The target is a tetratricopeptide repeat-containing protein from Desulfovibrio sp. X2, perhaps only one domain of it. Repeats of this kind are pairs of antiparallel helices that commonly serve as docking surfaces for other proteins. Its sequence is: MEPAAETANDTGEMTMCACKTLGGLIRAGMDSFNAGDGDAALEQLNDALALSGRIGSQVHQAKIRCNLALVLSHAGNISAAVRHYRTAISLVEGRLGADHPLLDRMRRSVGTFLTDAA

The binder is a 66-residue minibinder with two helices joined by a loop, and it begins as: MKKLTAKEKKRENKRLRAILKIYKLWQELFRQIEAQDPDYFDPDDYDEEEEAWKEAVRLLEKEINS

The two are predicted to dock like this:
Amino acid sequence: MEPAAETANDTGEMTMCACKTLGGLIRAGMDSFNAGDGDAALEQLNDALALSGRIGSQVHQAKIRCNLALVLSHAGNISAAVRHYRTAISLVEGRLGADHPLLDRMRRSVGTFLTDAA
Amino acid sequence: MKKLTAKEKKRENKRLRAILKIYKLWQELFRQIEAQDPDYFDPDDYDEEEEAWKEAVRLLEKEINS
């Protein structure tokens, strides 16, 4: 007997259930960060990242990587944070257009962050 | 409970301001992506993420001002 969440061909219900679970994992990770538990935040956000790969949602992956980068940079791991930011930039380029002004600002801000925060 | 010198606090505030600047830019980016396809995104997910985002910003600003 298969649970309803396992039926991949029921794309509407499966996608919405997985997206709801993903939102819960992201929220749990940020709640942990806001409570001062950066290690729990990383664990929960990495679980969310894995799920976003199964869904194939580039926007959700970008959101998760931005939150991972926040946690990592707050903990002092600037190079890991920048790697996540740069991956997230590439994930959203198709939605906004590569020349979008906010993306240009983001690329410059991330580059400066690496130089200044070292 | 850490007590920082004035120089250490200045460096920490510079780092936290950079973190905050980038995080706020990402929120604006995602807001614009949502505006392009509002029916695709679950409203309940937005409320949860927005609440968590606001709390993170508030705590970072408080840390800067401490």
């Amino acid at each position: 007997m298969e649970p309803a969440a396992e039926t991949a061909n029921d794309t509407g219900e499966m996608t919405m259930c997985a997206c709801k679970t993903l939102g819960g994992l992201i929220r749990a990770g940020m709640d942990s960060f806001n409570a001062g538990d950066g290690d729990a935040a990383l664990e929960q956000l990495n679980d969310a990242l894995a799920l976003s790969g199964r869904i194939g949602s580039q926007v959700h992956q970008a959101k998760i990587r931005c939150n991972l980068a926040l946690v990592l940079s707050h903990a002092g791991n600037i190079s890991a944070a920048v790697r996540h930011y740069r991956t997230a930039i590439s994930l959203v380029e198709g939605r906004l257009g590569a020349d979008h002004p906010l993306l240009d600002r983001m690329r410059r801000s991330v580059g400066t962050f690496l130089t200044d925060a070292a | 409970m850490k007590k920082l010198t004035a120089k250490e606090k200045k460096r920490e505030n510079k780092r936290l301001r950079a973190i905050l600047k980038i995080y706020k830019l990402w929120q604006e980016l995602f807001r614009q992506i949502e505006a392009q396809d509002p029916d695709y995104f679950d409203p309940d997910d937005y409320d949860e993420e927005e609440e968590a985002w606001k709390e993170a910003v508030r705590l970072l600003e408080k840390e800067i001002n401490s």

Every structure and every binding outcome described here is a model's computation, not a laboratory measurement.

In the starting model, the binder's helix 1 supplies most of the contacts. W26 sits among the target's C66, Y85, A88, I89, V92 and M106, while I22 rests on Y85, S109 and F113. Y23 hydrogen-bonds to N67 and lies against L70. Further along, F30 covers V59, A62, K63 and C66, and L29 and I33 meet a nonpolar patch that includes L96. Near the start of the helix, R15 reaches the backbone of S73 and H74. The loop adds F41 against V59. Helix 2 contributes a salt bridge from E49 to K63, small A52 against M30, E55 and L59 beside N34, and a hydrogen bond from E63 to H74. This design is the first baseline.

The first mutant carries three substitutions, W26→L, L29→M and A52→W. Computed binding goes down, so the baseline stays. L26 still meets C66, Y85, I89, V92 and M106 but loses A88, while M29 gains V92 and M106. W52 adds I26 to the old M30 contact and a backbone hydrogen bond to N34. The loss may reflect the smaller, non-aromatic side chain at 26, but the three changes cannot be separated.

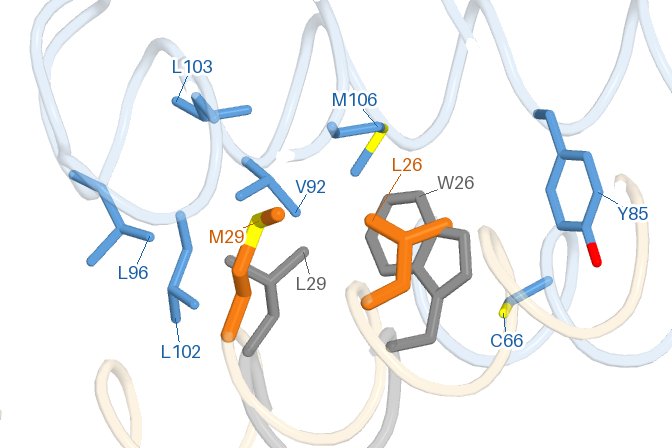
Binder substitutions W26→L and L29→M, with the old side chains in gray, the new ones in orange and target residues C66, Y85, V92, L96, L102, L103 and M106 in blue. Each close-up shows one of several predicted models, with close polar atoms joined by dashes; some don't hold up in repeat predictions, and the text doesn't count them.

The second mutant is a single substitution, K21→T, also in helix 1. It is predicted to be harmless, with no real change, and the baseline is kept. K21 only grazes the target's S109, and T21 has no lasting contact. A side chain with so little to do at the interface probably has little to lose.

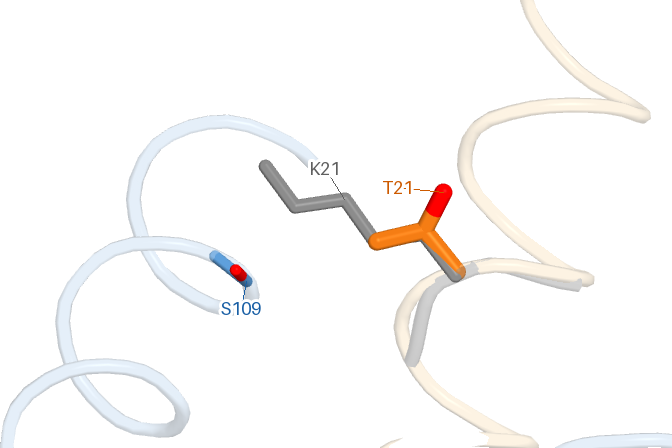
The K21→T substitution in the binder, shown near S109 of the target.

Next come L16→R, W26→Y and Y46→E together. Predicted binding is weaker, and the baseline does not move. L16 and Y46 have only marginal contacts with H74 and K63, and their replacements have none. W26 changes most: Y26 keeps C66 and gains K63 but gives up Y85, A88, I89, V92 and M106. That lost nonpolar contact is a likely contributor, though the mutant does not isolate it. A new salt bridge from the binder's K14 to D116 does not make up the difference.

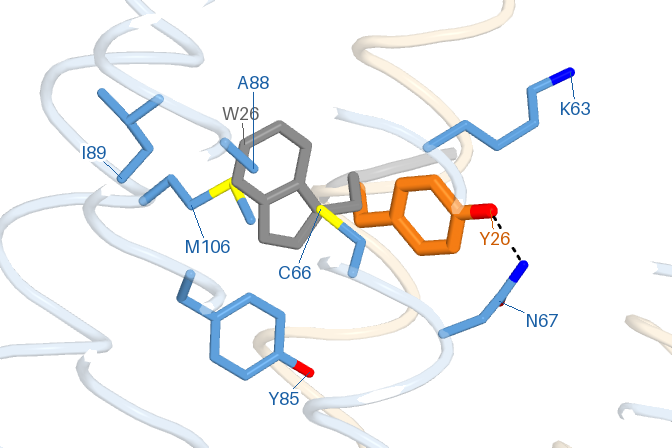
The W26→Y substitution in the binder, with K63, C66, N67, Y85, A88, I89 and M106 of the target.

The substitution L29→I, made alone, leaves computed binding about where it was, so the baseline stands. L29 touches L96, L102 and L103; I29 keeps the first two and exchanges L103 for M106. Isoleucine is as nonpolar as leucine and about the same size, which fits the flat result.

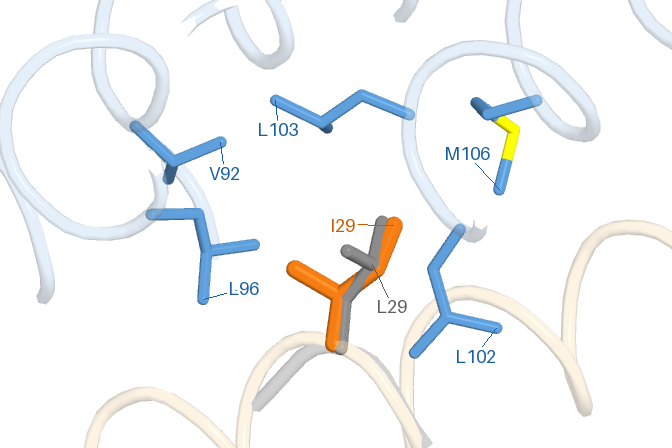
The L29→I substitution in the binder, with V92, L96, L102, L103 and M106 of the target.

In helix 2, L60→Q is tried alone. It is predicted to be harmful, and it is not carried forward. L60 makes only light contact with L70 and H74, whereas Q60 hydrogen-bonds to H74. Yet E63 and R15 both lose their own hydrogen bonds at H74, and E55 no longer rests against N34. The new polar contact seems to replace existing ones rather than add to them.

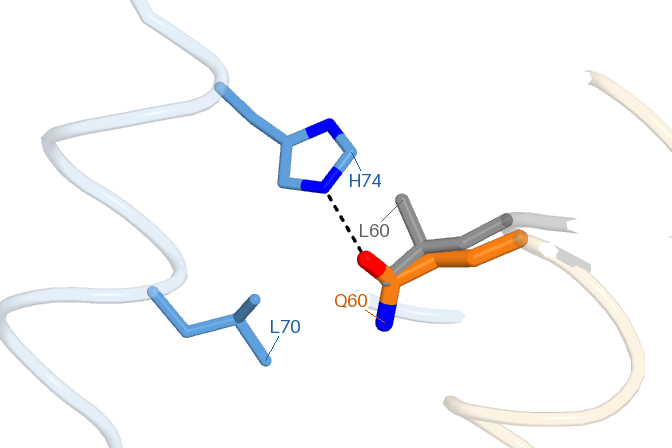
The L60→Q substitution in the binder, with L70 and H74 of the target.

Another triple mutant combines F30→P, E49→Q and E63→D. Its computed binding is essentially unchanged, and the baseline remains. That is surprising, because P30 loses every contact F30 had with V59, A62, K63 and C66. Q49 trades the salt bridge with K63 for a hydrogen bond and also touches I26, while the shorter D63 barely reaches H74. The contacts do not explain why so much loss costs so little.

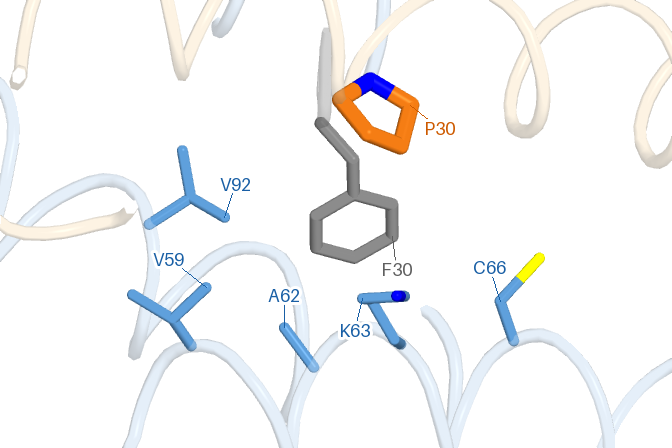
The F30→P substitution in the binder, with V59, A62, K63, C66 and V92 of the target.

In the loop, F41→Y adds one hydroxyl group. The substitution is predicted to be harmless, neither better nor worse, and is left behind. F41 rests on V59, and Y41 has no steady partner. That single contact probably contributes little in this version of the interface.

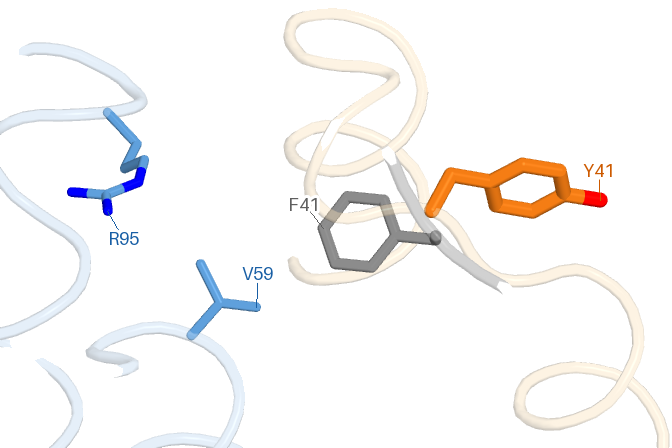
The F41→Y substitution in the binder, with V59 and R95 of the target.

With L25→E, a nonpolar residue of helix 1 becomes an acid. Predicted binding stays level, and the baseline is unaltered. L25 lies against R105 and M106; E25 keeps M106, loses R105 and hydrogen-bonds to S109. Exchanging nonpolar contact for a polar one appears to balance out here, which suggests that position 25 does not demand a greasy side chain.

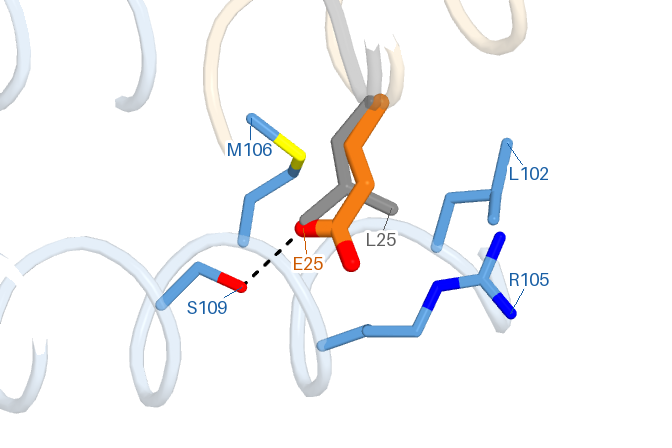
The L25→E substitution in the binder, with L102, R105, M106 and S109 of the target.

The next substitution, A52→P, is made alone in helix 2. Computed binding goes up, and this mutant becomes the new baseline. A52 touches only M30, while P52 meets both R27 and M30 and its backbone hydrogen-bonds to N34. Elsewhere Y23 now reaches C66, and Y40 hydrogen-bonds to K63. The larger nonpolar surface at 52 may help, but these distant gains arrive with it.

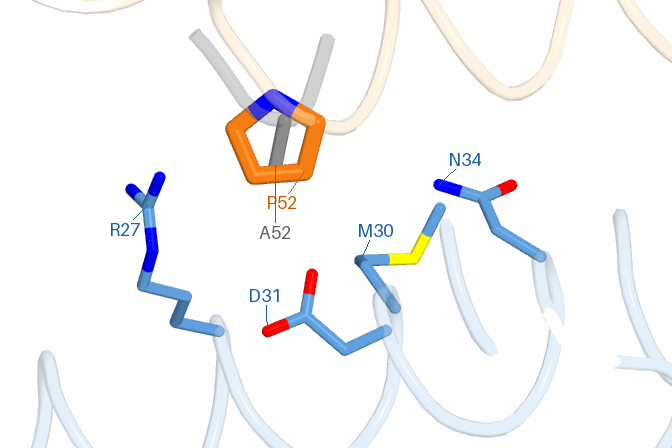
The A52→P substitution in the binder, with R27, M30, D31 and N34 of the target.

On this P52 baseline, Y23→H is tested alone. Predicted binding is weaker, so P52 with Y23 is retained. Y23 covers C66, N67 and L70 and hydrogen-bonds to N67; H23 keeps only L70. Histidine is aromatic and polar too, but it is smaller than tyrosine, and that may be why it holds fewer partners. Hydrogen bonds from Y40 to K63 and from the backbone of A56 to N34 also disappear.

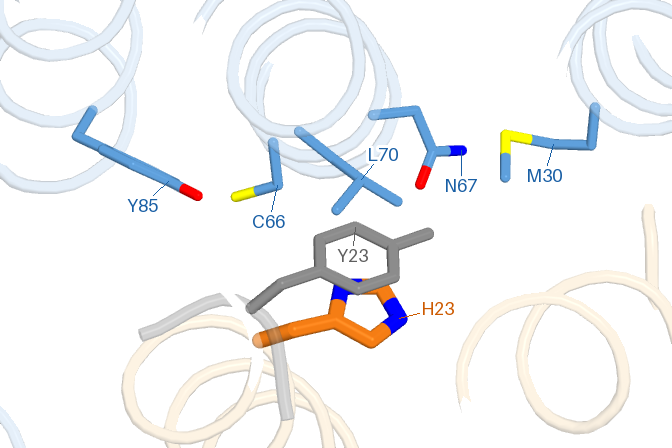
The Y23→H substitution in the binder, with M30, C66, N67, L70 and Y85 of the target.

The following mutant joins W26→N, E49→Y and E63→R. Computed binding falls by a large margin, and the baseline holds. W26 had been touching C66, Y85, A88, I89 and M106 and hydrogen-bonding to S109; N26 keeps C66 alone. Y49 finds no partner, and R63 loses the hydrogen bond to H74. A small polar side chain in a largely nonpolar site is a plausible main cause, but the other two changes may share in it.

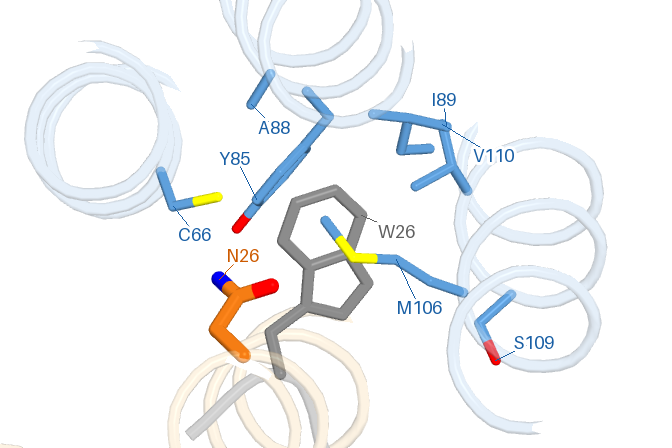
The W26→N substitution in the binder, with C66, Y85, A88, I89, M106, S109 and V110 of the target.

L25→T, E49→V and P52→G are then combined. The trio is predicted to be helpful, and all three substitutions pass into the new baseline. T25, like L25 before it, only brushes the target. V49 rests on G23 and I26, where E49 had merely grazed R27. G52 gives up the side-chain contacts with R27 and M30 but keeps the backbone hydrogen bond to N34. Valine's nonpolar match to I26 may account for part of the gain, though no substitution can be credited alone. D37 also reaches V59, F41 reaches I55, and the backbone of E48 hydrogen-bonds to R27.

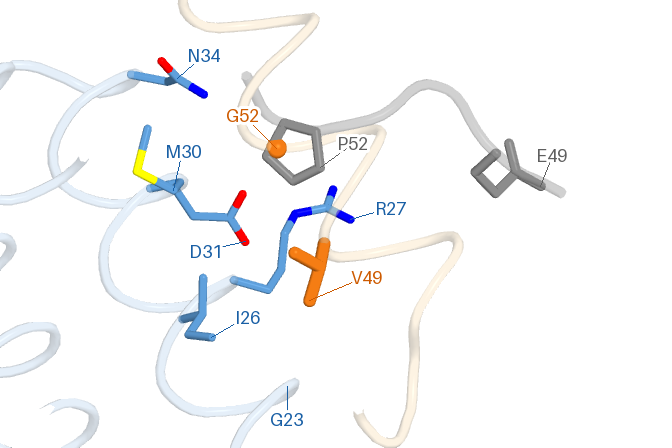
The P52→G and E49→V substitutions in the binder, with G23, I26, R27, M30, D31 and N34 of the target.

Against this baseline, R15→I, Y23→F and D39→G are made together. Predicted binding is far weaker, and none of them is kept. F23 touches only L70, losing C66 and N67 along with the hydrogen bond that tyrosine's hydroxyl allowed. G39 has no charge with which to keep D39's salt bridge to R95. I15 gains A117, but the whole binder settles differently on the target. Lost polar pairing probably matters here, without showing which loss weighs most.

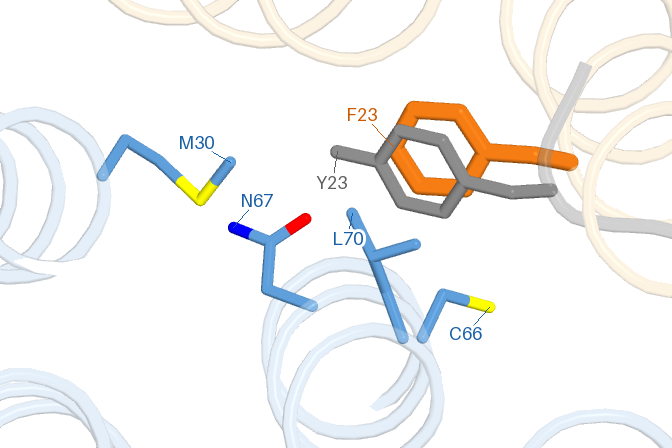
The Y23→F substitution in the binder, with M30, C66, N67 and L70 of the target.

L29→V is made alone, and it is predicted to be harmful; the baseline keeps L29. V29 still meets R105 and M106 and even adds L102, so its own contacts do not explain the drop. I33 loses M106 and D37 loses V59, which hints that the smaller side chain disturbs its surroundings.

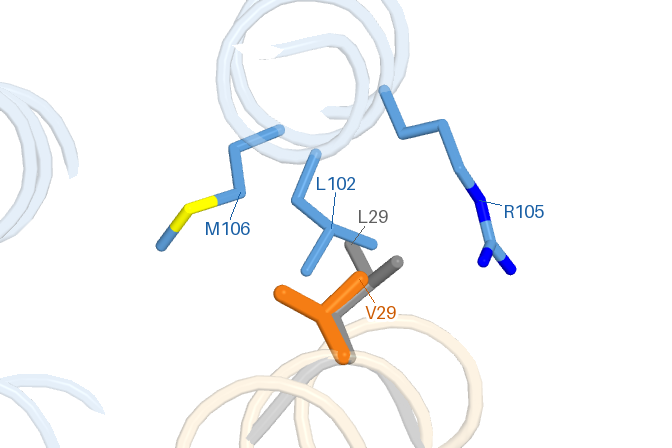
The L29→V substitution in the binder, with L102, R105 and M106 of the target.

Y23→E, F30→W and Q32→I form the next triple mutant. Computed binding goes down, and the baseline is unchanged. E23 keeps L70 but exchanges its hydrogen bond with N67 for one with Y85. W30 retains A62, K63 and C66 and adds V92, while I32 still touches L102. D39's salt bridge with R95 is gone, as are the contacts of I33 and D37 with V59. Placing a charge where an aromatic ring had lain against C66 and L70 may be costly, but the effects are mixed together.

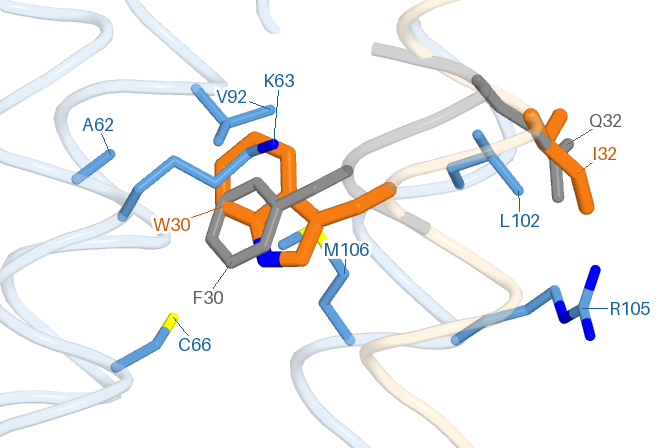
The F30→W and Q32→I substitutions in the binder, with A62, K63, C66, V92, L102, R105 and M106 of the target.

R15→M, A18→Y and A56→F all enlarge or alter the nonpolar surface. Together they bring a large predicted loss, and the baseline is retained. Y18 gains T112 and F113 and hydrogen-bonds to D116, yet the binder shifts as a whole. Y23 loses C66 and N67, and F56 keeps F33 without the backbone hydrogen bond to N34. The added bulk at 18 and 56 may not fit the existing arrangement, so local gains come at the expense of other contacts.

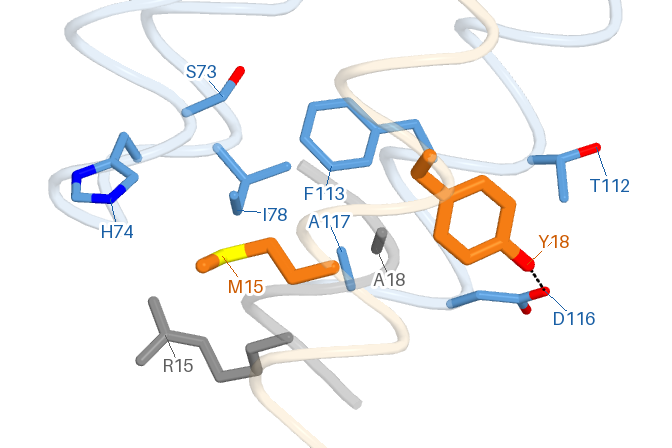
The A18→Y and R15→M substitutions in the binder, with S73, H74, I78, T112, F113, D116 and A117 of the target.

T25→A, L29→I and E63→A follow as a group. Predicted binding is weaker, and the baseline stays. A25 is as marginal as T25, and I29 holds M106 while swapping R105 for L102. A63 cannot make E63's hydrogen bond to H74, a likely but unisolated cost. W26 also loses its hydrogen bond to S109, and Y23 loses C66.

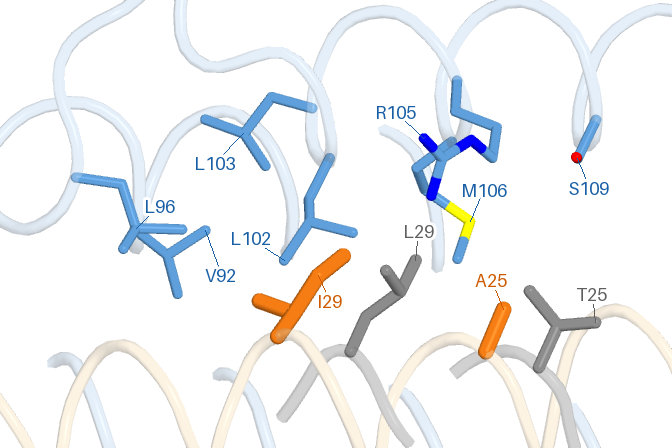
The L29→I and T25→A substitutions in the binder, with V92, L96, L102, L103, R105, M106 and S109 of the target.

The last mutant combines I22→V, W26→F and F30→Y. Computed binding goes down again, and the baseline is not replaced. V22 keeps all of I22's partners. F26 retains C66, Y85, I89 and M106 but loses A88 and the hydrogen bond to S109. Y30 gains a hydrogen bond to the backbone of A62. Phenylalanine is smaller than tryptophan and lacks its polar N–H, a plausible reason for the loss, although I33 also gives up V59 and M106.

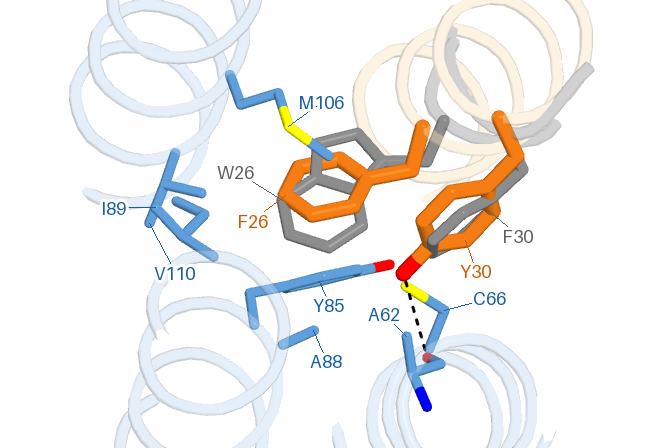
The W26→F and F30→Y substitutions in the binder, with A62, C66, Y85, A88, I89, M106 and V110 of the target.

The best design is therefore the one carrying T25, V49 and G52, and its predicted binding is far stronger than that of the starting design: MKKLTAKEKKRENKRLRAILKIYKTWQELFRQIEAQDPDYFDPDDYDEVEEGWKEAVRLLEKEINS

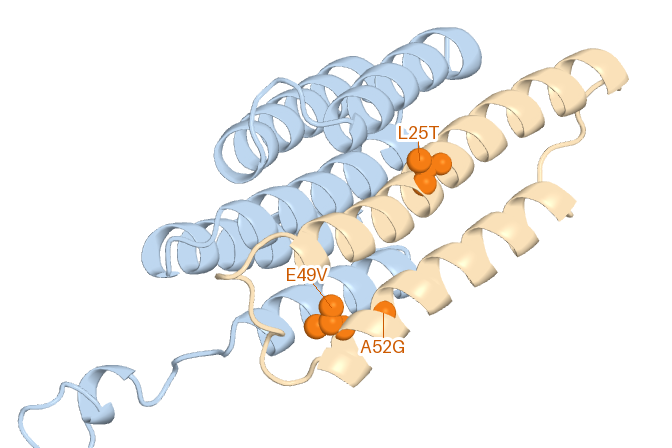
The whole final complex, with the target in pale blue, the binder in pale orange and the side chains that differ from the start as orange spheres.

What the predictions favor is a binder whose first helix fills the target's nonpolar groove while keeping a few well-placed polar groups. Position 23 is the clearest case. Tyrosine covers C66 and L70 and hydrogen-bonds to N67; histidine alone weakens predicted binding, and phenylalanine and glutamate appear only in weaker mutants. Position 26 favors tryptophan, a large aromatic that can also hydrogen-bond to S109. Leucine, tyrosine, asparagine and phenylalanine all come out worse there, though always with other changes. Position 29 suits leucine; isoleucine alone is harmless in the starting design, but valine alone is harmful in the later one. I22 and I33 extend the nonpolar surface. F30 adds contacts, but its importance is unsettled, since a mutant with proline there shows no loss.

Helix 2 seems to want something slim at 52, where proline helps alone and glycine is part of a helpful trio, while the backbone bonds to N34. A modest nonpolar residue at 49, such as valine, suits G23 and I26. The target's basic K63 and R95 call for acids: E34 pairs with K63, and D37 and D39 with R95. E63 suits H74, though the evidence for it comes from mixed mutants.

The predictions advise against trimming W26, removing Y23's hydrogen bond, or adding bulk at 18 and 56, the last known only from a combined mutant. They also caution against judging a substitution by its new contacts alone, since Q60 and Y18 each gain a hydrogen bond in mutants predicted to bind less well. Positions 21 and 25 touch the target so lightly that they look like the freer places to vary.